Side-chain substitutions in a minibinder against a Mycoplasmatota phosphoesterase

The starting design was a helical, 64-residue minibinder, modelled with its first and third helices against a phosphoesterase from Mycoplasmatota.

Target sequence: MTKILIVSDIHGDDDDFEKIYAFEKPDYAISAGDHCLSQNFMIKYFNYFVDGNNDWDNFNQQSLDFEIEGFKFHLEHGHRFSYQTLMSEEKMQMIANEHNYNFFITGHSHVQLKVKTNKGYAINPGSIRQKRGLSNAGYAILEIDENKNYKLELKDSSKLIKERRFIWKKK

Starting binder sequence: MVDLEKMTQNELFIYRLYKSYKKHPLASDKEFKKLVKELKKAGSKDNKKFNKVVKKLQKYIREQ

Predicted complex (target, then binder):
Amino acid sequence: MTKILIVSDIHGDDDDFEKIYAFEKPDYAISAGDHCLSQNFMIKYFNYFVDGNNDWDNFNQQSLDFEIEGFKFHLEHGHRFSYQTLMSEEKMQMIANEHNYNFFITGHSHVQLKVKTNKGYAINPGSIRQKRGLSNAGYAILEIDENKNYKLELKDSSKLIKERRFIWKKK
Amino acid sequence: MVDLEKMTQNELFIYRLYKSYKKHPLASDKEFKKLVKELKKAGSKDNKKFNKVVKKLQKYIREQ
Repeated sequence: MTKILIVSDIHGDDDDFEKIYAFEKPDYAISAGDHCLSQNFMIKYFNYFVDGNNDWDNFNQQSLDFEIEGFKFHLEHGHRFSYQTLMSEEKMQMIANEHNYNFFITGHSHVQLKVKTNKGYAINPGSIRQKRGLSNAGYAILEIDENKNYKLELKDSSKLIKERRFIWKKK
Repeated sequence: MVDLEKMTQNELFIYRLYKSYKKHPLASDKEFKKLVKELKKAGSKDNKKFNKVVKKLQKYIREQ
């Protein structure tokens, strides 16, 4: 069983991400951008990640194509699309179906999306804390078994991150 | 000048690791150096072995 954690739009919420990572204990971690965290932090947790419109690093990686367990992934932040497009199941399905990907992953909208495509799914994990609209704050979990069956779930992160300490009160 | 467009995803990970940690105190840590050597030896062509070493390395980094 291979467990893949998919997050986006962390926006510097490293403690919240670490709670999710410790709870889920994934084999792989993927970020669709706007993590706004140091490269040392990203390399420490993530196998695959791209820059969002708010990430500034020396690599300027805009998109990635990769494989895990024989499945083809496309990863980009998605800021080249309008928010209306990113939040539309029909439009994201059409875009993903123009290609031979099993999983087409975007972020940017902070709105969770999961839509069936010809070869798998188009996915937006949402944001782990900074949800928008009627979406949950959340992430996605993709599990792949040895027979190449998979299960994809959009999860609500709010219970894991709800109790925030006031660290700055120490002054 | 390194041509990032010609790198495999595994080569890119190694490049990012090098750039991220070359000035970090961990760069001289004996176990870190051993794990980086194992990562390079696993190479860009054996994704299963490479990712297994990545997992070991990331766990070690997180525990420091």

Binder helix 1 lay across target Q39, N40, I43, F49 and F59, while helix 3 met the target's K44 and Y45 and reached D27 and Y28. All structures and effects on binding described here came from computational prediction, and none was measured. Each mutant was compared with the reference, the best design up to that point, beginning with the starting design. Substitutions always refer to the binder.

K19Q/Q58N was expected to hurt binding severely. Binder K19 had rested on target F59, and binder Q58 had hydrogen-bonded to the backbone of target I43 and F46 while lying against K44. Asparagine keeps the amide but is one carbon shorter, so it may have fallen short of that backbone. The mutant could not be placed reliably, and its own contacts were unknown.

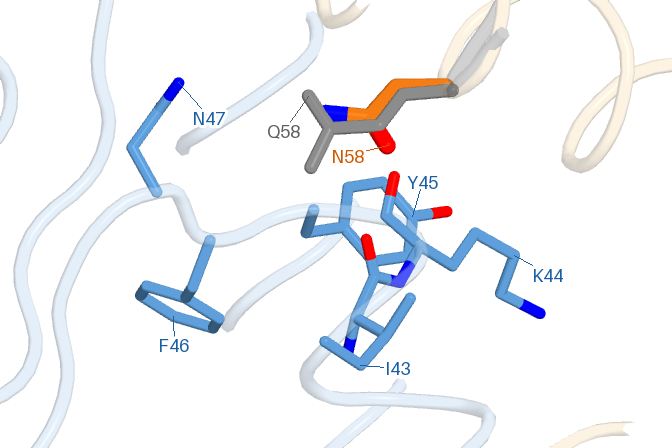
Q58N overlaid on the reference pose near target I43, K44 and F46, with the old side chain gray, the new one orange and target residues blue. Each close-up shows one of several predicted models, with close polar atoms joined by dashes; the discussion ignores those that don't recur across predictions.

H24Y/K55N/Q58W was also expected to hurt greatly, and yielded no dependable complex. In helix 3, asparagine removed the charge that K55 had paired with target D27, and tryptophan put a bulky ring in place of the Q58 amide. The binder's loop residue H24 had only grazed target N40.

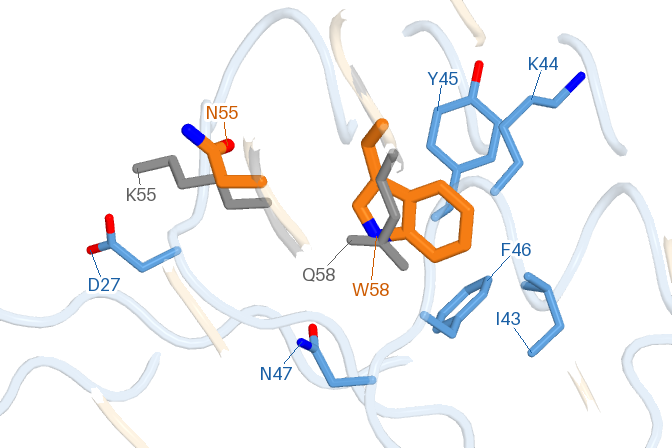
Q58W and K55N overlaid on the reference pose near target D27, I43, K44 and F46.

For Y21Q/N51I/Q58Y, the expected harm was large. Binder Y21 had lain against target N40 and I43 and hydrogen-bonded to the N40 backbone, while binder N51 had touched target Y28. With the placement uncertain, the loss of the ring at 21 could not be separated from the changes in helix 3.

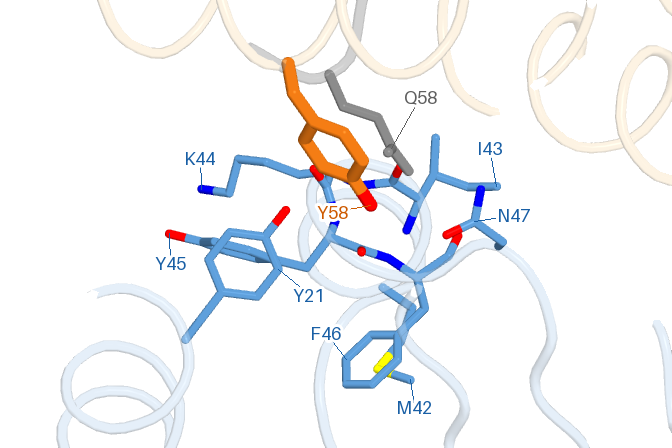
Q58Y overlaid on the reference pose among target I43, K44, Y45 and F46.

S20A/Y21G was expected to hurt, though more moderately. In helix 1, A20 still touched target Q39 but lost the contact and backbone hydrogen bond with N40, and G21 made no lasting contact. Binder F13 and R16 also came away from target I43, and binder Q9 shifted from target L64 to F66. Glycine offers no side chain and favors helices poorly, which may have loosened this stretch.

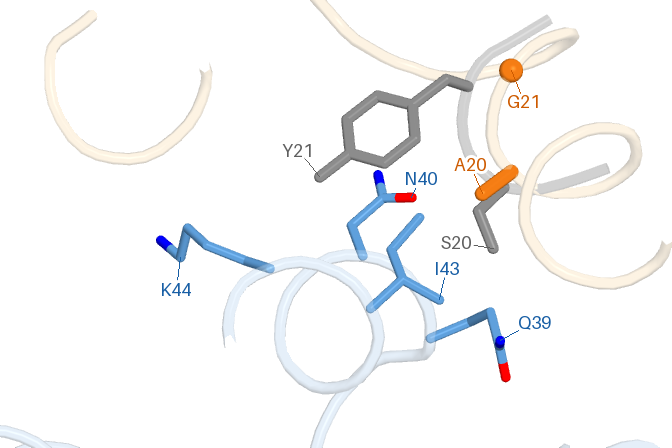
S20A and Y21G beside target Q39, N40, I43 and K44.

F13R/Q58S was expected to hurt badly and left the binder's position unresolved. Arginine brought a charge to where binder F13 had covered the hydrophobic target I43. Serine at 58 was probably too short to reproduce glutamine's hydrogen bonds to the target backbone.

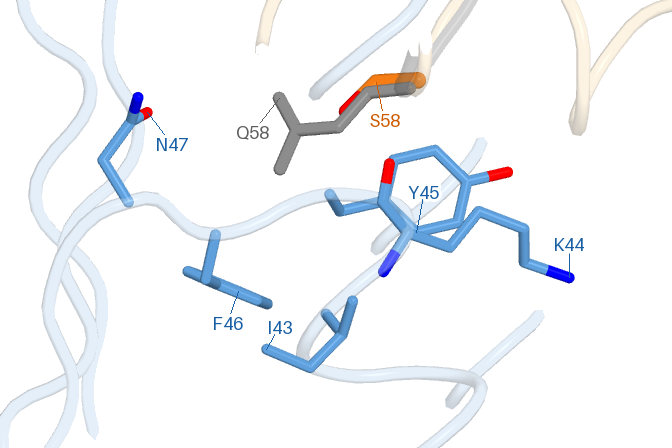
Q58S overlaid on the reference pose near target I43, K44 and F46.

A large expected loss also followed S20E/Q58I, for which no trustworthy arrangement emerged. Glutamate might have crowded the spot where the small binder S20 met target Q39 and N40, and the isoleucine side chain at 58 could form no hydrogen bonds.

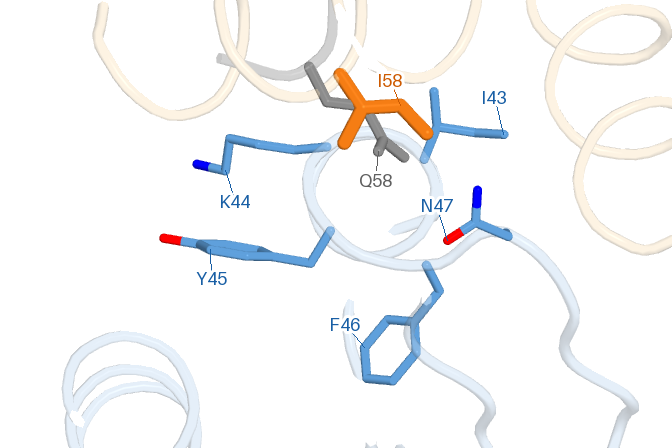
Q58I overlaid on the reference pose near target I43, K44 and F46.

L12T/H24Y/R62E was expected to hurt considerably. Binder R62 had lain along target Y21, K44 and Y45, hydrogen-bonding to that Y21 and to the K44 backbone. Glutamate is shorter and cannot donate those bonds. Threonine also shortened binder L12, which had touched target Q61, and the marginal H24 was again replaced. The binding geometry was too uncertain to apportion the loss.

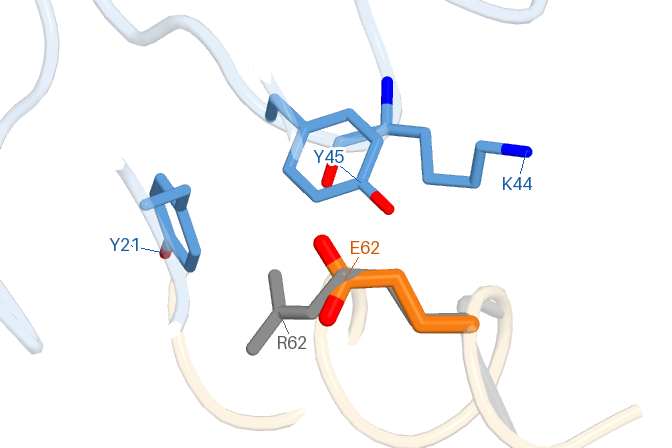
R62E overlaid on the reference pose beside target Y21, K44 and Y45.

With Q9E/K55Q, the expectation was again of serious harm, and no reliable complex was obtained. Binder Q9 had rested on target L64, a hydrophobic neighbor presumably ill suited to a carboxylate. Glutamine at 55 could not preserve the salt bridge to target D27.

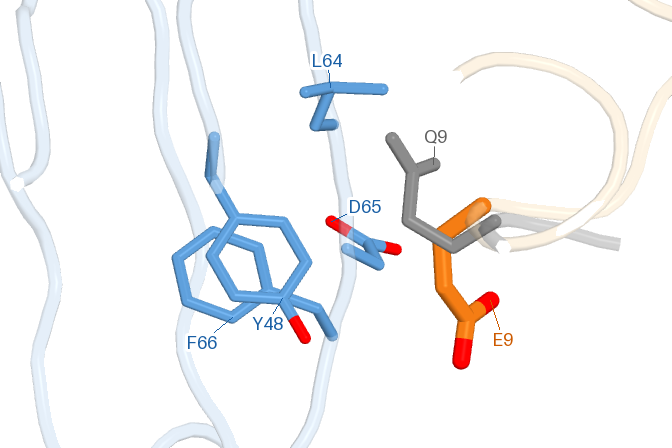
Q9E near target Y48, L64, D65 and F66.

Q9F/I61V/R62H was expected to hurt heavily. Phenylalanine added bulk beside target L64, valine trimmed the binder's I61 contact with target K44, and histidine lacked the reach of R62 toward target Y21 and the K44 backbone. Any of these could have mattered, since the mutant had no well-defined position.

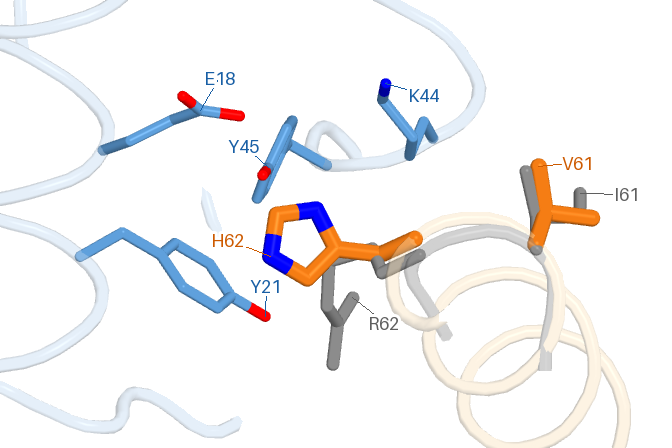
R62H and I61V overlaid on the reference pose near target Y21, K44 and Y45.

K19Q/Y21P/K55N was expected to hurt sharply, with no credible placement. Proline removed the ring that had met target N40 and I43 and probably distorted helix 1. The accompanying substitutions replaced the lysine on target F59 and the lysine paired with target D27.

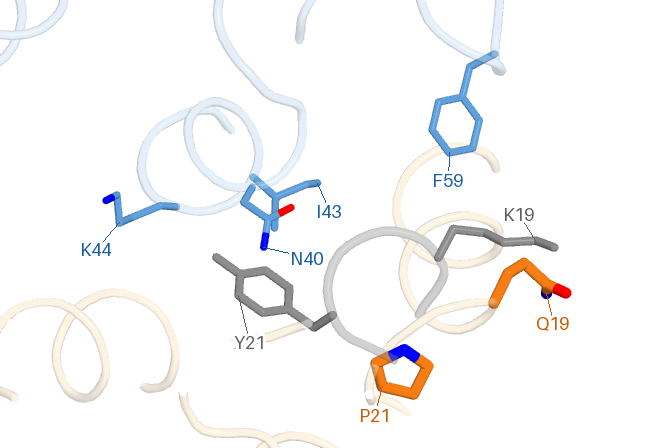
Y21P and K19Q overlaid on the reference pose near target N40, I43 and F59.

L12M/I61V was expected to hurt by a clear but smaller margin. Binder M12 kept target Q61 and added F59, and V61 still touched target K44. Binder R16 gained a salt bridge to target D51 but left I43, while binder L17 and H24 settled against target I43 and N40, respectively. Binder S20 lost its contact with target Q39 and its backbone hydrogen bond to N40. This mixed exchange did not clearly explain the outcome.

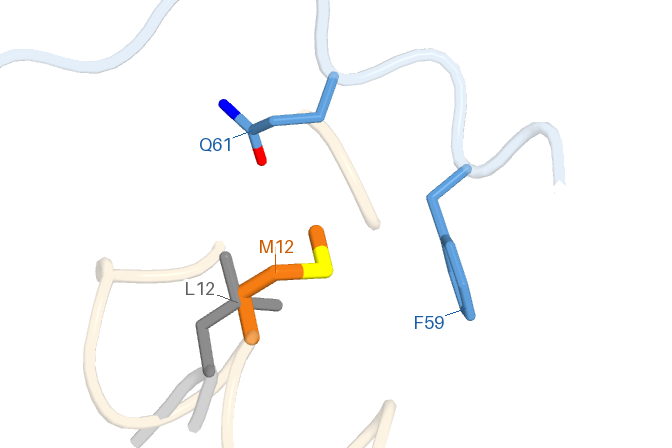
L12M beside target F59 and Q61.

F13L/Y15R/V54L was expected to hurt substantially and could not be positioned with confidence. It removed aromatic rings from helix 1, where F13 had met target I43 and Y15 had met target F59, probably weakening the hydrophobic fit. Binder V54, in helix 3, had only skimmed target N47.

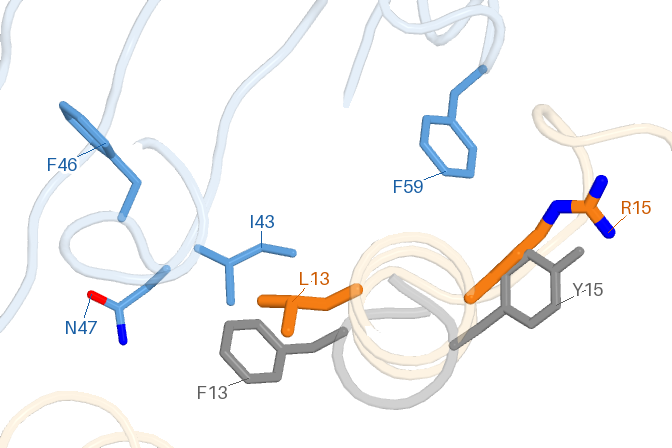
F13L and Y15R near target I43, F46, N47 and F59.

The expected effect of L4E/I61V was to hurt markedly, and the geometry of the complex was uncertain. Binder L4, in the loop before helix 1, had covered part of target F59. Because I61V had still allowed a defined complex alongside L12M, the new charge beside this ring was the likelier cause.

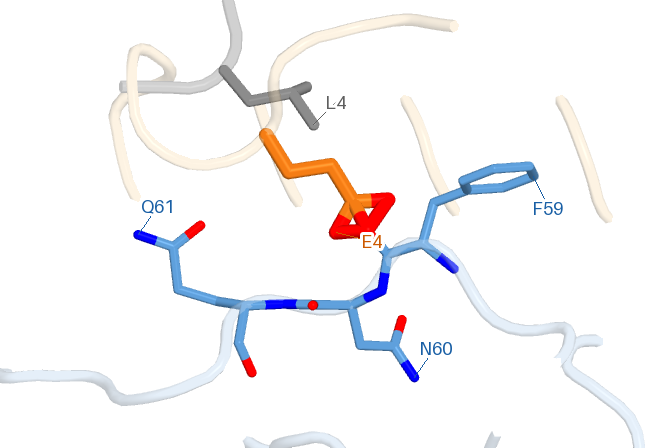
L4E near target F59, N60 and Q61.

R16D/L17W was expected to hurt profoundly, leaving no dependable model of the interface. The long side chain of binder R16 had spanned target I43, F49 and F59. Aspartate could not cover that surface and might have been repelled by nearby target D51. Tryptophan may also have been too large where binder L17 had just brushed target I43.

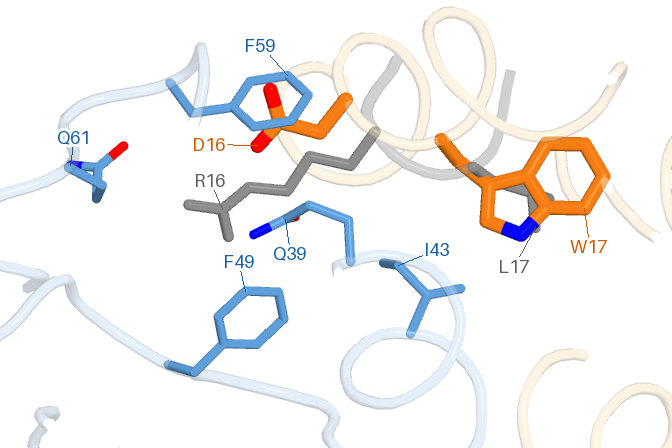
R16D and L17W overlaid on the reference pose near target Q39, I43, F49 and F59.

L17I/K55Q was expected to hurt, less drastically, although its placement was also unreliable. Isoleucine was a conservative change at a position with little contact to target I43. The loss of the binder's K55 salt bridge to target D27 was therefore the more plausible explanation.

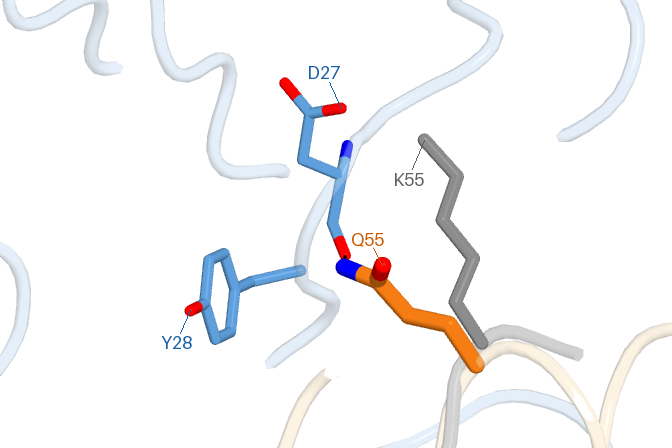
K55Q beside target D27 and Y28.

F13L/Y21N/R62E was expected to hurt severely. It shrank the binder's F13 and Y21, both of which had rested on target I43, and removed the arginine that had bonded to target Y21 and the K44 backbone. No reliable complex resulted. None of the mutants up to this point had displaced the starting design as the reference.

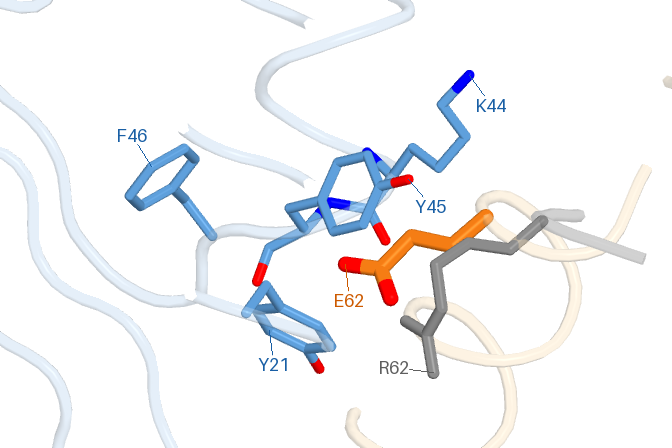
R62E overlaid on the reference pose near target Y21, K44, Y45 and F46.

F13W/K19L was expected to help greatly and became the reference. Binder W13 retained target I43, extended to N47 and hydrogen-bonded to the F46 backbone, as an indole NH can and a phenyl ring cannot. Binder L19 kept the contact with target F59, presumably as a better hydrophobic partner than lysine. Elsewhere, binder Q9 and R16 gained hydrogen bonds to target Q61 and Q39, respectively, and binder L12 reached F59. Binder S20 left target Q39, and binder Y21 lost its I43 contact and its bond to the N40 backbone. The benefit could not be divided between the two substitutions.

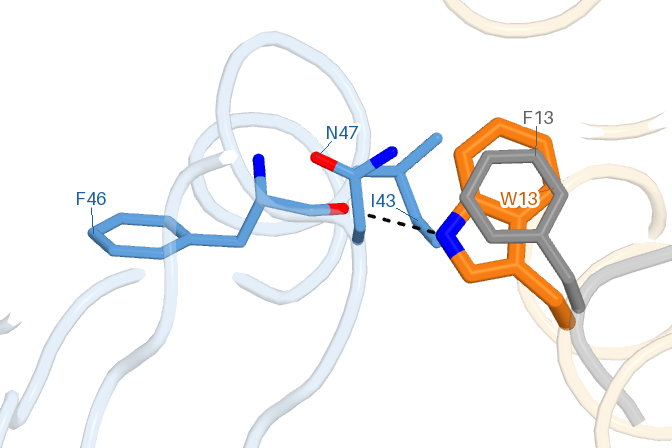
F13W beside target I43, F46 and N47.

L4I/Q9P/S20A, added to that reference, was expected to help and was carried forward. Binder I4 stayed on target F59. P9 kept the contacts that Q9 now made with target Y48 and L64 but gave up its hydrogen bond to Q61. Proline is often tolerated near the start of a helix and may have stiffened it. A20 held the contact and backbone bond with target N40 and regained Q39, suggesting that the harm expected from S20A/Y21G owed more to the glycine. Binder L12 now met target Q61, R16 paired with target D51, and binder Y21 recovered its bond to the N40 backbone.

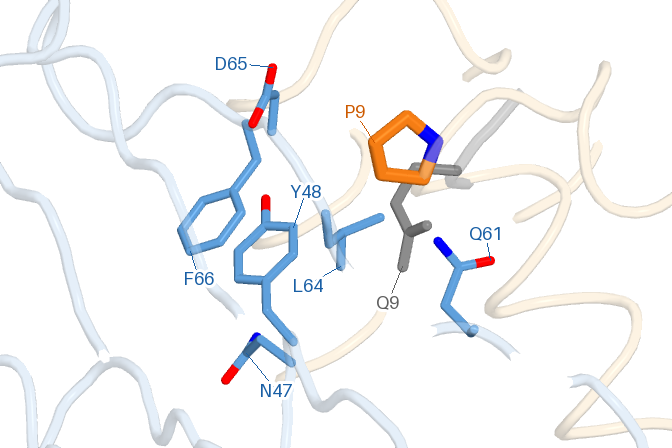
Q9P near target Y48, Q61, L64 and F66.

On this new reference, Y15N/K48R/Q58N was expected to hurt badly, and the complex became uncertain. Asparagine removed the binder's Y15 ring from target F59 and again shortened Q58, which had bonded to the target's I43 and F46 backbone and touched K44 and Y45. Binder K48 had scarcely reached target E69, and arginine preserved its charge, making it the least likely cause.

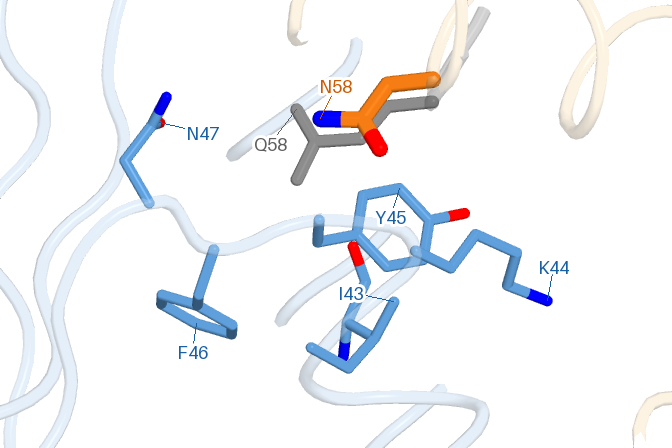
Q58N overlaid on the reference pose near target I43, K44, Y45 and F46.

The best design overall was L4I/Q9P/F13W/K19L/S20A. It had a confidently modelled interface and was predicted to bind far better than the starting design.

Final binder sequence: MVDIEKMTPNELWIYRLYLAYKKHPLASDKEFKKLVKELKKAGSKDNKKFNKVVKKLQKYIREQ

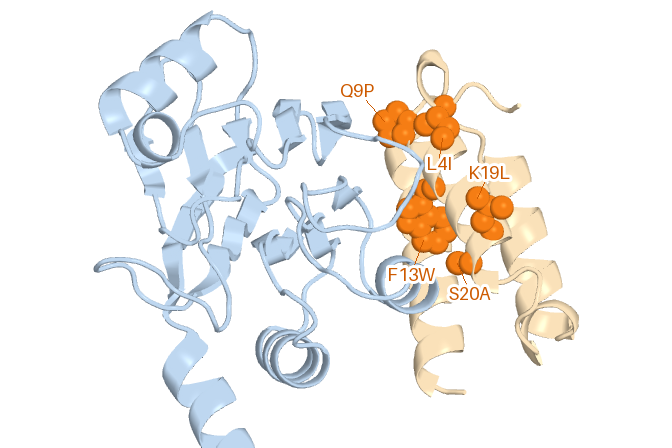
The final complex, with the target pale blue, the binder pale orange and the side chains that differ from the start as orange spheres.

Taken together, the predictions favored hydrophobic cover for target F59, supplied by binder I4, L12, Y15 and L19, and for target I43, supplied by binder W13, L17 and Y21. Position 13 suited a large aromatic able to donate a hydrogen bond to the target F46 backbone. Arginine at 16 bridged these patches while bonding to target Q39 and pairing with D51 and D57. A small residue at 20 and tyrosine at 21 fitted against target N40, and proline at 9 against target Y48 and L64. In helix 3, the predictions favored keeping K55 opposite target D27, Q58 for the target backbone at I43 and F46, and I61 and R62 against target K44, with R62 also reaching the target's Y21 and Y45.

The predictions argued against acidic residues at binder positions 4, 9, 16 and 20, against removing the rings at 13, 15 and 21, and against replacing K55, Q58 or R62. Because every mutant combined substitutions, these preferences remained inferences, best supported where different combinations pointed the same way.